Researcher: The site on our target, the lichenan-specific phosphotransferase enzyme IIA component, is a helical surface where methionines and leucines lie among many charged side chains. An antibody Fv has to cover the greasy parts without burying a charge that has no partner.

The target sequence is: MEEIIMNLILHSGEVRSYSMEAIQEAKRGNIEEARNLIEKADKELAESHKVQTSLIQNEAAGKKTEVSLLLVHAQDHLMTSMTVKDLAIEIIDIHEKIK

The starting Fv is: VH: QVQLVESGPALVKPTQTLTLTCSFSGFPFSTDDILISWIRQPPGKALEWLALINYDDAKLYSSSLKTRLTISKDTSKSQVVLTMTNMDPVDTATYYCARSSRGYKEPALPFDLWGRGTLVTVSS VL: QPVLTQPPSASGTPGQRVTISCSGSSSLMDEDKLSWYQQVPGTAPKLLIYGKNKRPSGVPDRFSGSKSATSASLAISGLQSEDEADYYCAAWQISGGIFAVFGGGTKLTVL

Predicted complex (target, then binder):
Amino acid sequence: MEEIIMNLILHSGEVRSYSMEAIQEAKRGNIEEARNLIEKADKELAESHKVQTSLIQNEAAGKKTEVSLLLVHAQDHLMTSMTVKDLAIEIIDIHEKIK
Amino acid sequence: QVQLVESGPALVKPTQTLTLTCSFSGFPFSTDDILISWIRQPPGKALEWLALINYDDAKLYSSSLKTRLTISKDTSKSQVVLTMTNMDPVDTATYYCARSSRGYKEPALPFDLWGRGTLVTVSS
Amino acid sequence: QPVLTQPPSASGTPGQRVTISCSGSSSLMDEDKLSWYQQVPGTAPKLLIYGKNKRPSGVPDRFSGSKSATSASLAISGLQSEDEADYYCAAWQISGGIFAVFGGGTKLTVL
């Protein structure tokens, strides 16, 4: 469980970091690099989803996961990082259009 | 001054429990973007990662050693503590604490700050 | 067990360019998760290269990194006597209960 929680936090943190870095590149006019950073964020998000999917599959198979505040905190990192990524894409689109 | 300083016993007997303390200063440990790790290096051998902890007490342990390791922190003292049970002569190494950091708008930095290390010898 | 393999030694003369290789499985060779460390004997390791060939502040640009599908290289151009040290590659954020794997190290001798 500790490993699952930390993996969710680590991968979600990378999604957020790449997404924020992509916004900075878009502000500098580097749209291609901004899009490459979003691709890296998508790769990290896929890793977080693998971890989340394994928990859901275990619960469906009758192996329930004990929910802790730390697990909820890790899920919040995942959900907020997805939102940051989606907004970063919109911000890149805006900067591409105004150049 | 940004630093990490390891402290603990220089000599332990086989089967004893080792307790190491990493004292940090000059940076905040107030977000989960900062990870403190313990890493060891046997004399003349490669580095081996042992465990890490973040501000929110999320933890990760090396799978080969996790039954022997406990990591904790005391934020009031700016300290991270590693406990390793059932010490053996093969555990003789220099033990380092190290920081991994990630900027809000910057890429992650793996192990960008290291302590000087503390040599722990397990007598035979 | 994930493994990063380095040659045990390398050498060069002042002013030359030297490369140090690091090989492993393709899952370990993610360029954003590879890093290189310099360890002068008797001291702690120091981060040299991370991410896509990035250097922390204070590391000269004569240190650079590159990567292929199963191999990474640290290049040191304009070799200097103070570059004599042990060099380690590492891969981090690895699932399965291992956050970081280090290579076996390469002892660089400056002739």

Modeller: Every structure and binding outcome here is a prediction, with nothing measured. Numbering runs sequentially along each chain. H: and L: mark the antibody's heavy and light chains, and target residues have no prefix.

Researcher: The first variant has asparagine in place of H:Asp33, which forms a salt bridge with Arg16, and phenylalanine in place of H:Leu35, which rests on Leu10. What happens?

Modeller: Predicted affinity is about the same, so the start remains our working design. The salt bridge goes, while the ring reaches both Met6 and Leu10, and L:Gln93 gains a hydrogen bond to Glu14. Loss and gains may cancel.

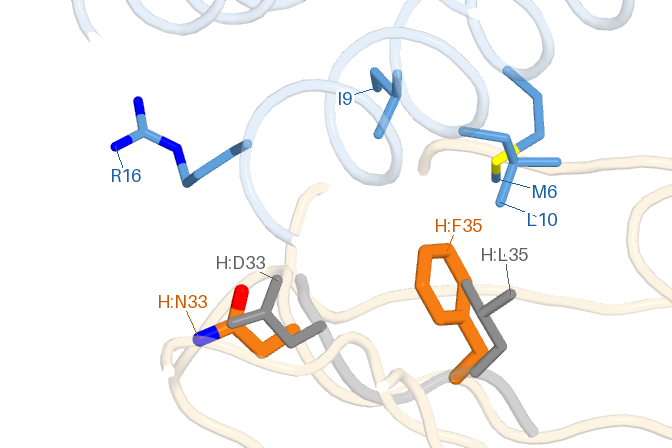
Phenylalanine in place of H:Leu35 and asparagine in place of H:Asp33 near Met6, Leu10 and Arg16, with old side chains gray, new ones orange and target residues blue. Only one of the repeated predictions is pictured each time, with dashes for its possible hydrogen bonds; some don't hold up in repeat predictions, and the text doesn't count them.

Researcher: What about arginine in place of H:Leu35, with proline in place of L:Lys52, which grazes Lys40?

Modeller: That variant is predicted to bind worse. The arginine hardly reaches Leu10, the proline has no lasting contact, and H:Asp32 loses its hydrogen bonds. A charge probably suits the greasy patch poorly, though proline may also disturb its loop.

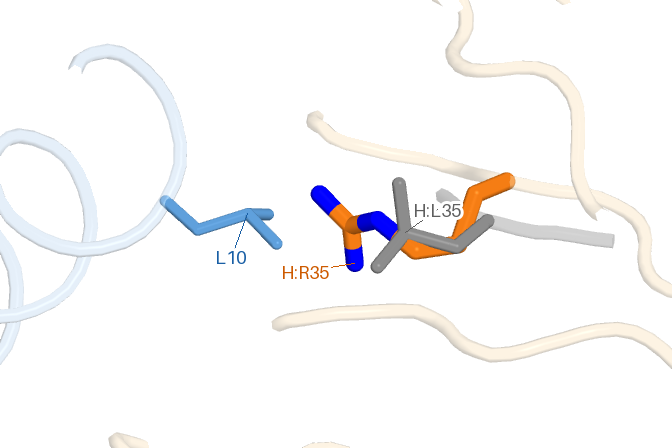
Arginine in place of H:Leu35, beside Leu10.

Researcher: L:Asp32 hydrogen-bonds to Tyr18 and pairs with Lys40, L:Phe99 lies against Leu10, and H:Asn54 skims Met6 and Ile9. Suppose they become glutamate, aspartate and serine, respectively?

Modeller: The predicted effect is strongly negative, with no reliable binding arrangement. Placing a carboxylate beside Leu10 could be costly, and glutamate may be too long for the aspartate's partners.

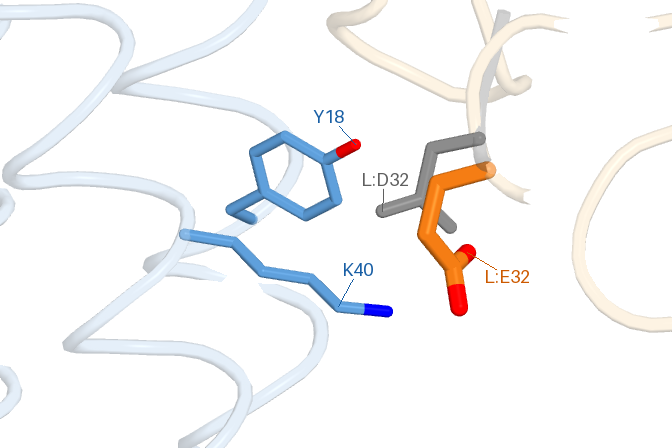
Glutamate in place of L:Asp32, overlaid on the earlier design's pose near Tyr18 and Lys40.

Researcher: Take glutamine in place of H:Asp32, which hydrogen-bonds to His73 and His77, isoleucine in place of H:Leu35, and serine in place of L:Gly97, whose backbone bonds to Glu3.

Modeller: Expected affinity hardly moves. Glutamine keeps the His77 bond, serine bonds to Glu3, and isoleucine only brushes Leu10. These substitutions seem to preserve enough of the original chemistry.

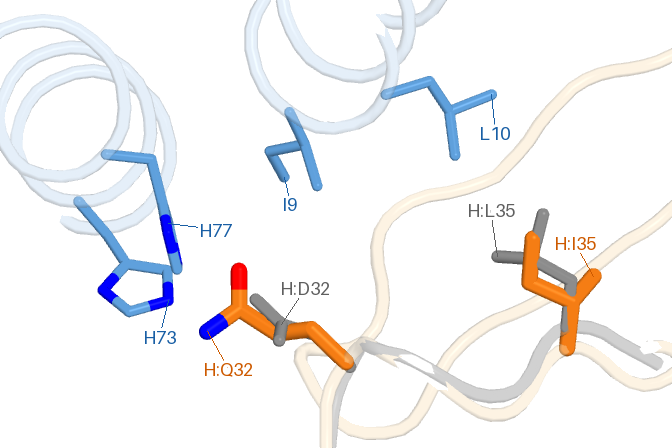
Glutamine in place of H:Asp32 and isoleucine in place of H:Leu35, with Leu10, His73 and His77.

Researcher: And serine in place of H:Asp32, with glutamine in place of L:Asp30, which has no consistent contact?

Modeller: The prediction is essentially unchanged. Serine gives up both histidine bonds and glutamine finds no partner, while H:Lys59 and H:Arg102 pick up contacts with Glu2 and Leu10. The histidine bonds appear dispensable.

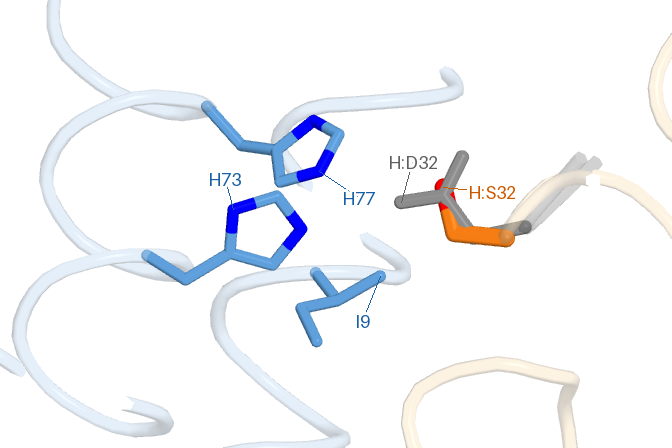
Serine in place of H:Asp32, near Ile9, His73 and His77.

Researcher: H:Arg102 lies along Gly13 and Ser17 and pairs with Glu14. What if histidine replaces it, and asparagine replaces both H:Leu35 and L:Asp32?

Modeller: This is expected to be a far weaker binder, and it has no dependable pose. Two salt bridges lose their charged partner while a polar amide faces Leu10, and any of these could be responsible.

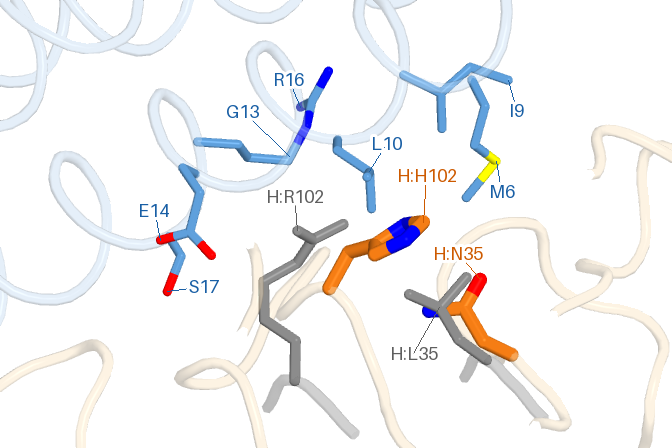
Histidine in place of H:Arg102 and asparagine in place of H:Leu35, with Leu10, Gly13, Glu14 and Ser17.

Researcher: Consider proline in place of H:Asn54, alanine in place of H:Leu60, which touches Glu3 and Met6, and lysine in place of H:Tyr104, which covers Met20.

Modeller: The combination is expected to reduce affinity. Proline meets Met6, but alanine scarcely reaches it, and lysine makes only glancing contact with Arg16, Ser17 and Met20. Poorer nonpolar cover for the methionines is a plausible cause.

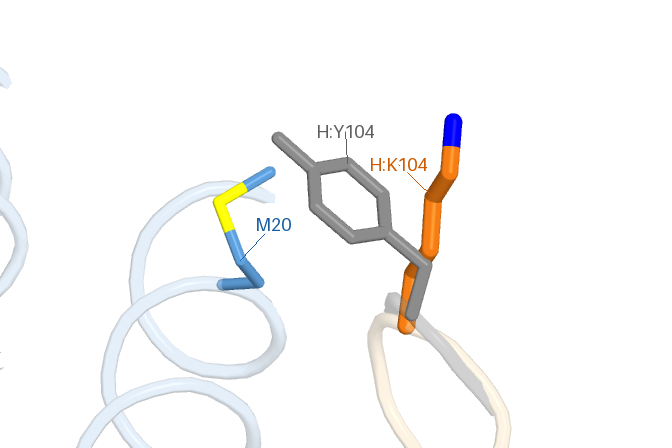
Lysine in place of H:Tyr104, beside Met20.

Researcher: How about phenylalanine in place of H:Leu52, which sits against Met6, leucine in place of L:Phe99 at Leu10, and glutamine in place of L:Glu31, at the fringe of Lys40?

Modeller: It is predicted to bind much worse, and no convincing complex emerges. Both hydrophobic substitutions keep their character, so shape may matter around Met6 and Leu10, though the lost charge could contribute.

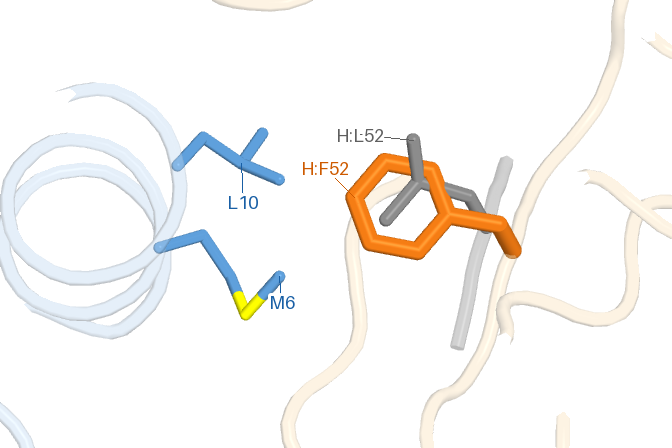
Phenylalanine in place of H:Leu52, near Met6 and Leu10.

Researcher: What follows from threonine in place of H:Asn54, plus glutamate in place of L:Gln93, which has no regular partner?

Modeller: The predicted effect is negative. Threonine and L:Ile94 gain contact with Met6, and glutamate just reaches His11. These contacts don't explain the decline, though extra negative charge may be unwelcome on this acidic surface.

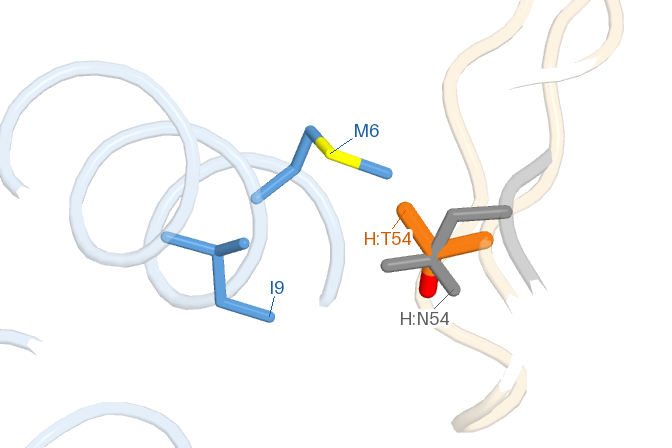
Threonine in place of H:Asn54, near Met6 and Ile9.

Researcher: Then take valine in place of L:Asp32, the partner of Tyr18 and Lys40, and lysine in place of L:Gly97, next to Glu3.

Modeller: That is expected to reduce affinity sharply, leaving the pose uncertain. Valine can offer neither the side-chain hydrogen bond nor the salt bridge, which seems a likely cost, but the lysine's share is unknown.

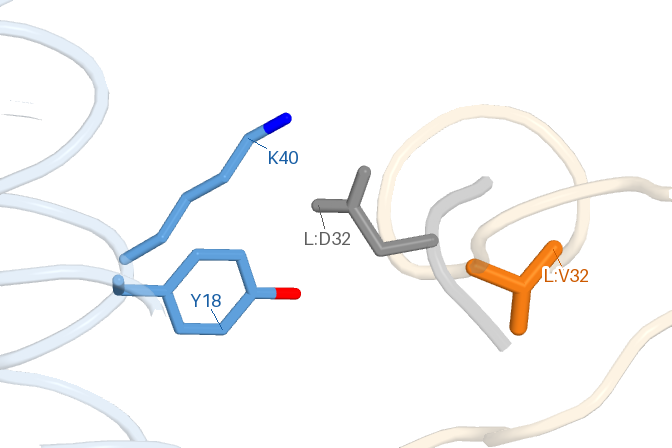
Valine in place of L:Asp32, with Tyr18 and Lys40.

Researcher: H:Asp56 hydrogen-bonds to His73, and H:Lys105 lies across Met20 and Gln24. What about leucine in place of the first and arginine in place of the second?

Modeller: This variant is expected to be a stronger binder and becomes the working design, carrying both substitutions forward. Leucine rests against His73, while arginine adds contact with Glu21 and a hydrogen bond to Gln24. Its longer reach and the leucine's nonpolar surface may outweigh its closeness to Lys27 and the loss of the salt bridge between H:Arg102 and Glu14.

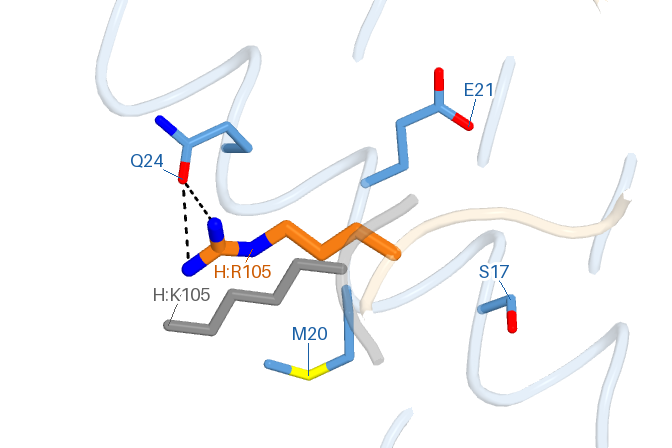
Arginine in place of H:Lys105, with Met20, Glu21 and Gln24.

Researcher: On that background, what does phenylalanine do in place of both H:Leu52, at Met6, and L:Ile94, which touches Asn7 and Leu10?

Modeller: The variant is predicted to bind worse. The heavy-chain ring spans Met6 and Leu10, and the light-chain ring leaves Asn7 for Leu10, His11 and Glu14. H:Arg105 loses Glu21, so the added bulk may shift the fit.

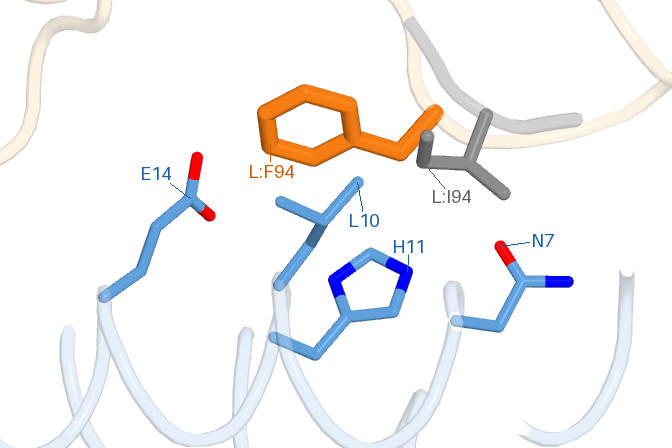
Phenylalanine in place of L:Ile94, with Asn7, Leu10, His11 and Glu14.

Researcher: Suppose we have phenylalanine in place of H:Asp57, which brushes Leu70, asparagine in place of H:Leu60, now touching Glu3, and lysine in place of L:Gly97, also at Glu3?

Modeller: Predicted affinity falls steeply, with no trustworthy pose to inspect. Both variants with this lysine fare badly, but each has other substitutions, and losing the leucine's nonpolar surface could matter too.

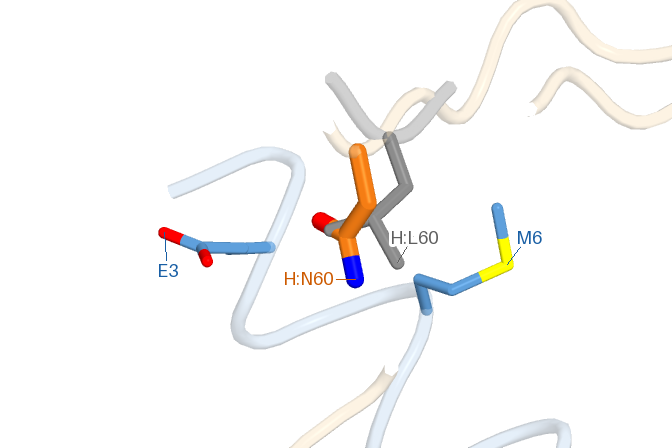
Asparagine in place of H:Leu60, near Glu3 and Met6.

Researcher: What of aspartate in place of H:Leu35, now against Met6, glutamate in place of H:Gly103, which skims Ser17, and arginine in place of L:Asp32, still paired with Lys40?

Modeller: A much weaker binder is expected, with no settled placement. Arginine would face a like charge at Lys40, and aspartate would put a charge on the greasy patch. Either could be damaging, as could crowding at Ser17.

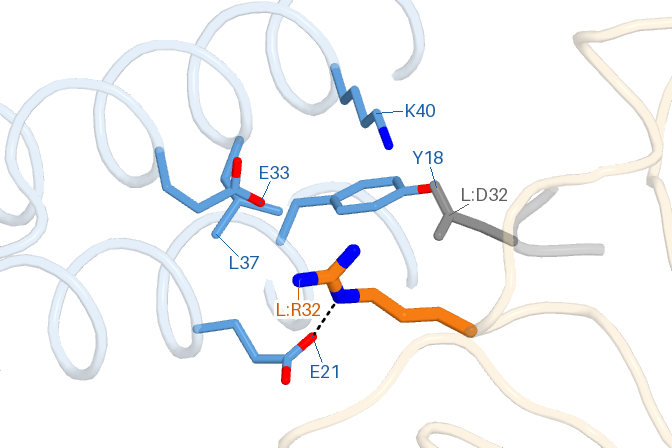
Arginine in place of L:Asp32, with Tyr18, Leu37 and Lys40.

Researcher: Now take phenylalanine in place of H:Leu35, leucine in place of L:Ile94 at Asn7 and Leu10, and aspartate in place of H:Lys59, which grazes Glu2 and Met6.

Modeller: The predicted effect is heavily negative, and the complex is poorly defined. The phenylalanine is tolerated in the first variant, so suspicion falls more on an acid near Glu2 or the altered branching beside Leu10.

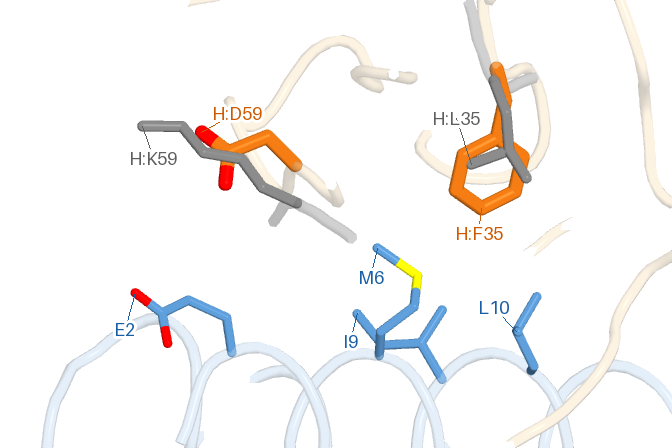
Phenylalanine in place of H:Leu35 and aspartate in place of H:Lys59, with Glu2, Met6 and Leu10.

Researcher: What if that phenylalanine comes with arginine in place of both H:Asp32, which touches Ile9 and bonds to the histidines, and L:Gly97, at Glu3?

Modeller: Predicted binding stays about level, so the working design stands. The ring covers Met6, Ile9 and Leu10, and L:Arg97 forms a salt bridge with Glu3. H:Arg32 loses the histidine bonds and approaches Arg16, where repulsion may offset the gains.

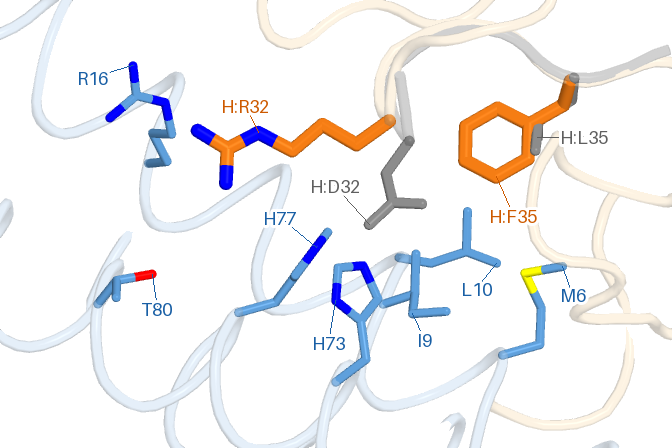
Arginine in place of H:Asp32 and phenylalanine in place of H:Leu35, with Met6, Leu10, Arg16 and His77.

Researcher: And leucine in place of both H:Ala58, which touches Leu70, and H:Tyr104, on Met20, with aspartate in place of H:Glu106, whose backbone bonds to Ser17?

Modeller: This set is expected to enhance affinity, and all three are kept. H:Leu58 reaches Glu2, Ile5, Met6 and Leu70, probably filling space that alanine leaves open. H:Leu104 still covers Met20, and its backbone joins those of H:Gly103 and H:Asp106 in bonding to Ser17. No single substitution can take the credit.

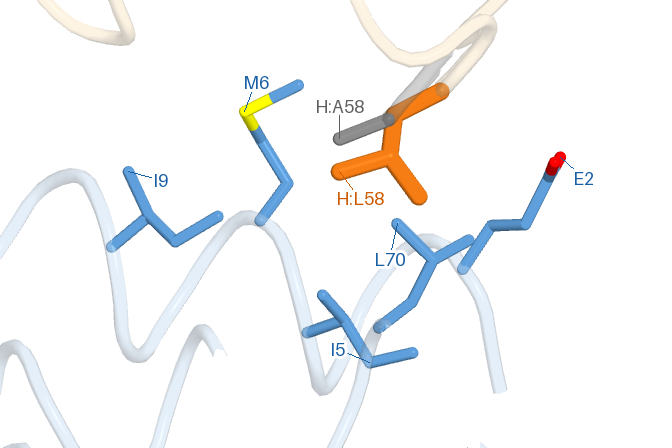
Leucine in place of H:Ala58, with Glu2, Ile5, Met6 and Leu70.

Researcher: Which design is best overall?

Modeller: That last variant, which carries H:Leu56, H:Leu58, H:Leu104, H:Arg105 and H:Asp106. It is predicted to bind far better than the start, although confidence in its interface is moderate.

Its sequence is: VH: QVQLVESGPALVKPTQTLTLTCSFSGFPFSTDDILISWIRQPPGKALEWLALINYLDLKLYSSSLKTRLTISKDTSKSQVVLTMTNMDPVDTATYYCARSSRGLRDPALPFDLWGRGTLVTVSS VL: QPVLTQPPSASGTPGQRVTISCSGSSSLMDEDKLSWYQQVPGTAPKLLIYGKNKRPSGVPDRFSGSKSATSASLAISGLQSEDEADYYCAAWQISGGIFAVFGGGTKLTVL

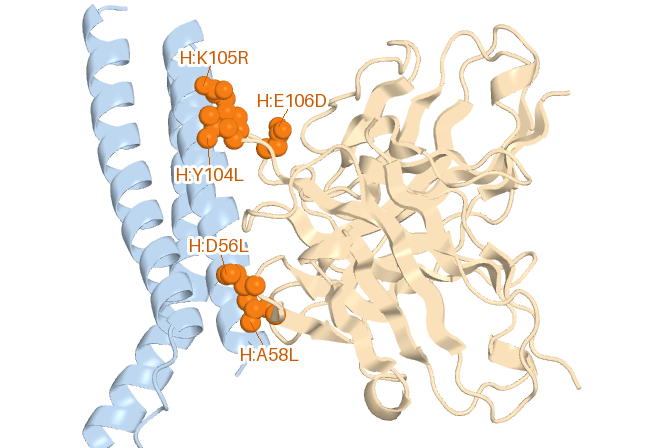
The final complex, with the target pale blue, the binder pale orange and side chains that differ from the start as orange spheres.

Researcher: So what does this target want from a binder?

Modeller: The predictions favor nonpolar cover around Met6, Leu10 and Leu70, supplied by leucines at H:35, H:56, H:58 and H:60 and isoleucines at L:94 and L:98. Further along, they favor backbone hydrogen bonds to Ser17, a hydrophobic side chain at H:104 over Met20, and arginine at H:105 reaching Gln24. On the charged flank, L:Asp32 pairs with Tyr18 and Lys40, and L:Lys33 with Glu14 and Glu44. H:32 appears permissive.

They disfavor polar or charged residues at H:35, shortening H:Leu60, and phenylalanine at H:52. Every variant replacing H:Asn54, L:Asp32, L:Ile94 or L:Phe99 also loses predicted affinity. Because the substitutions come in groups, these are patterns, and no position's effect is established alone.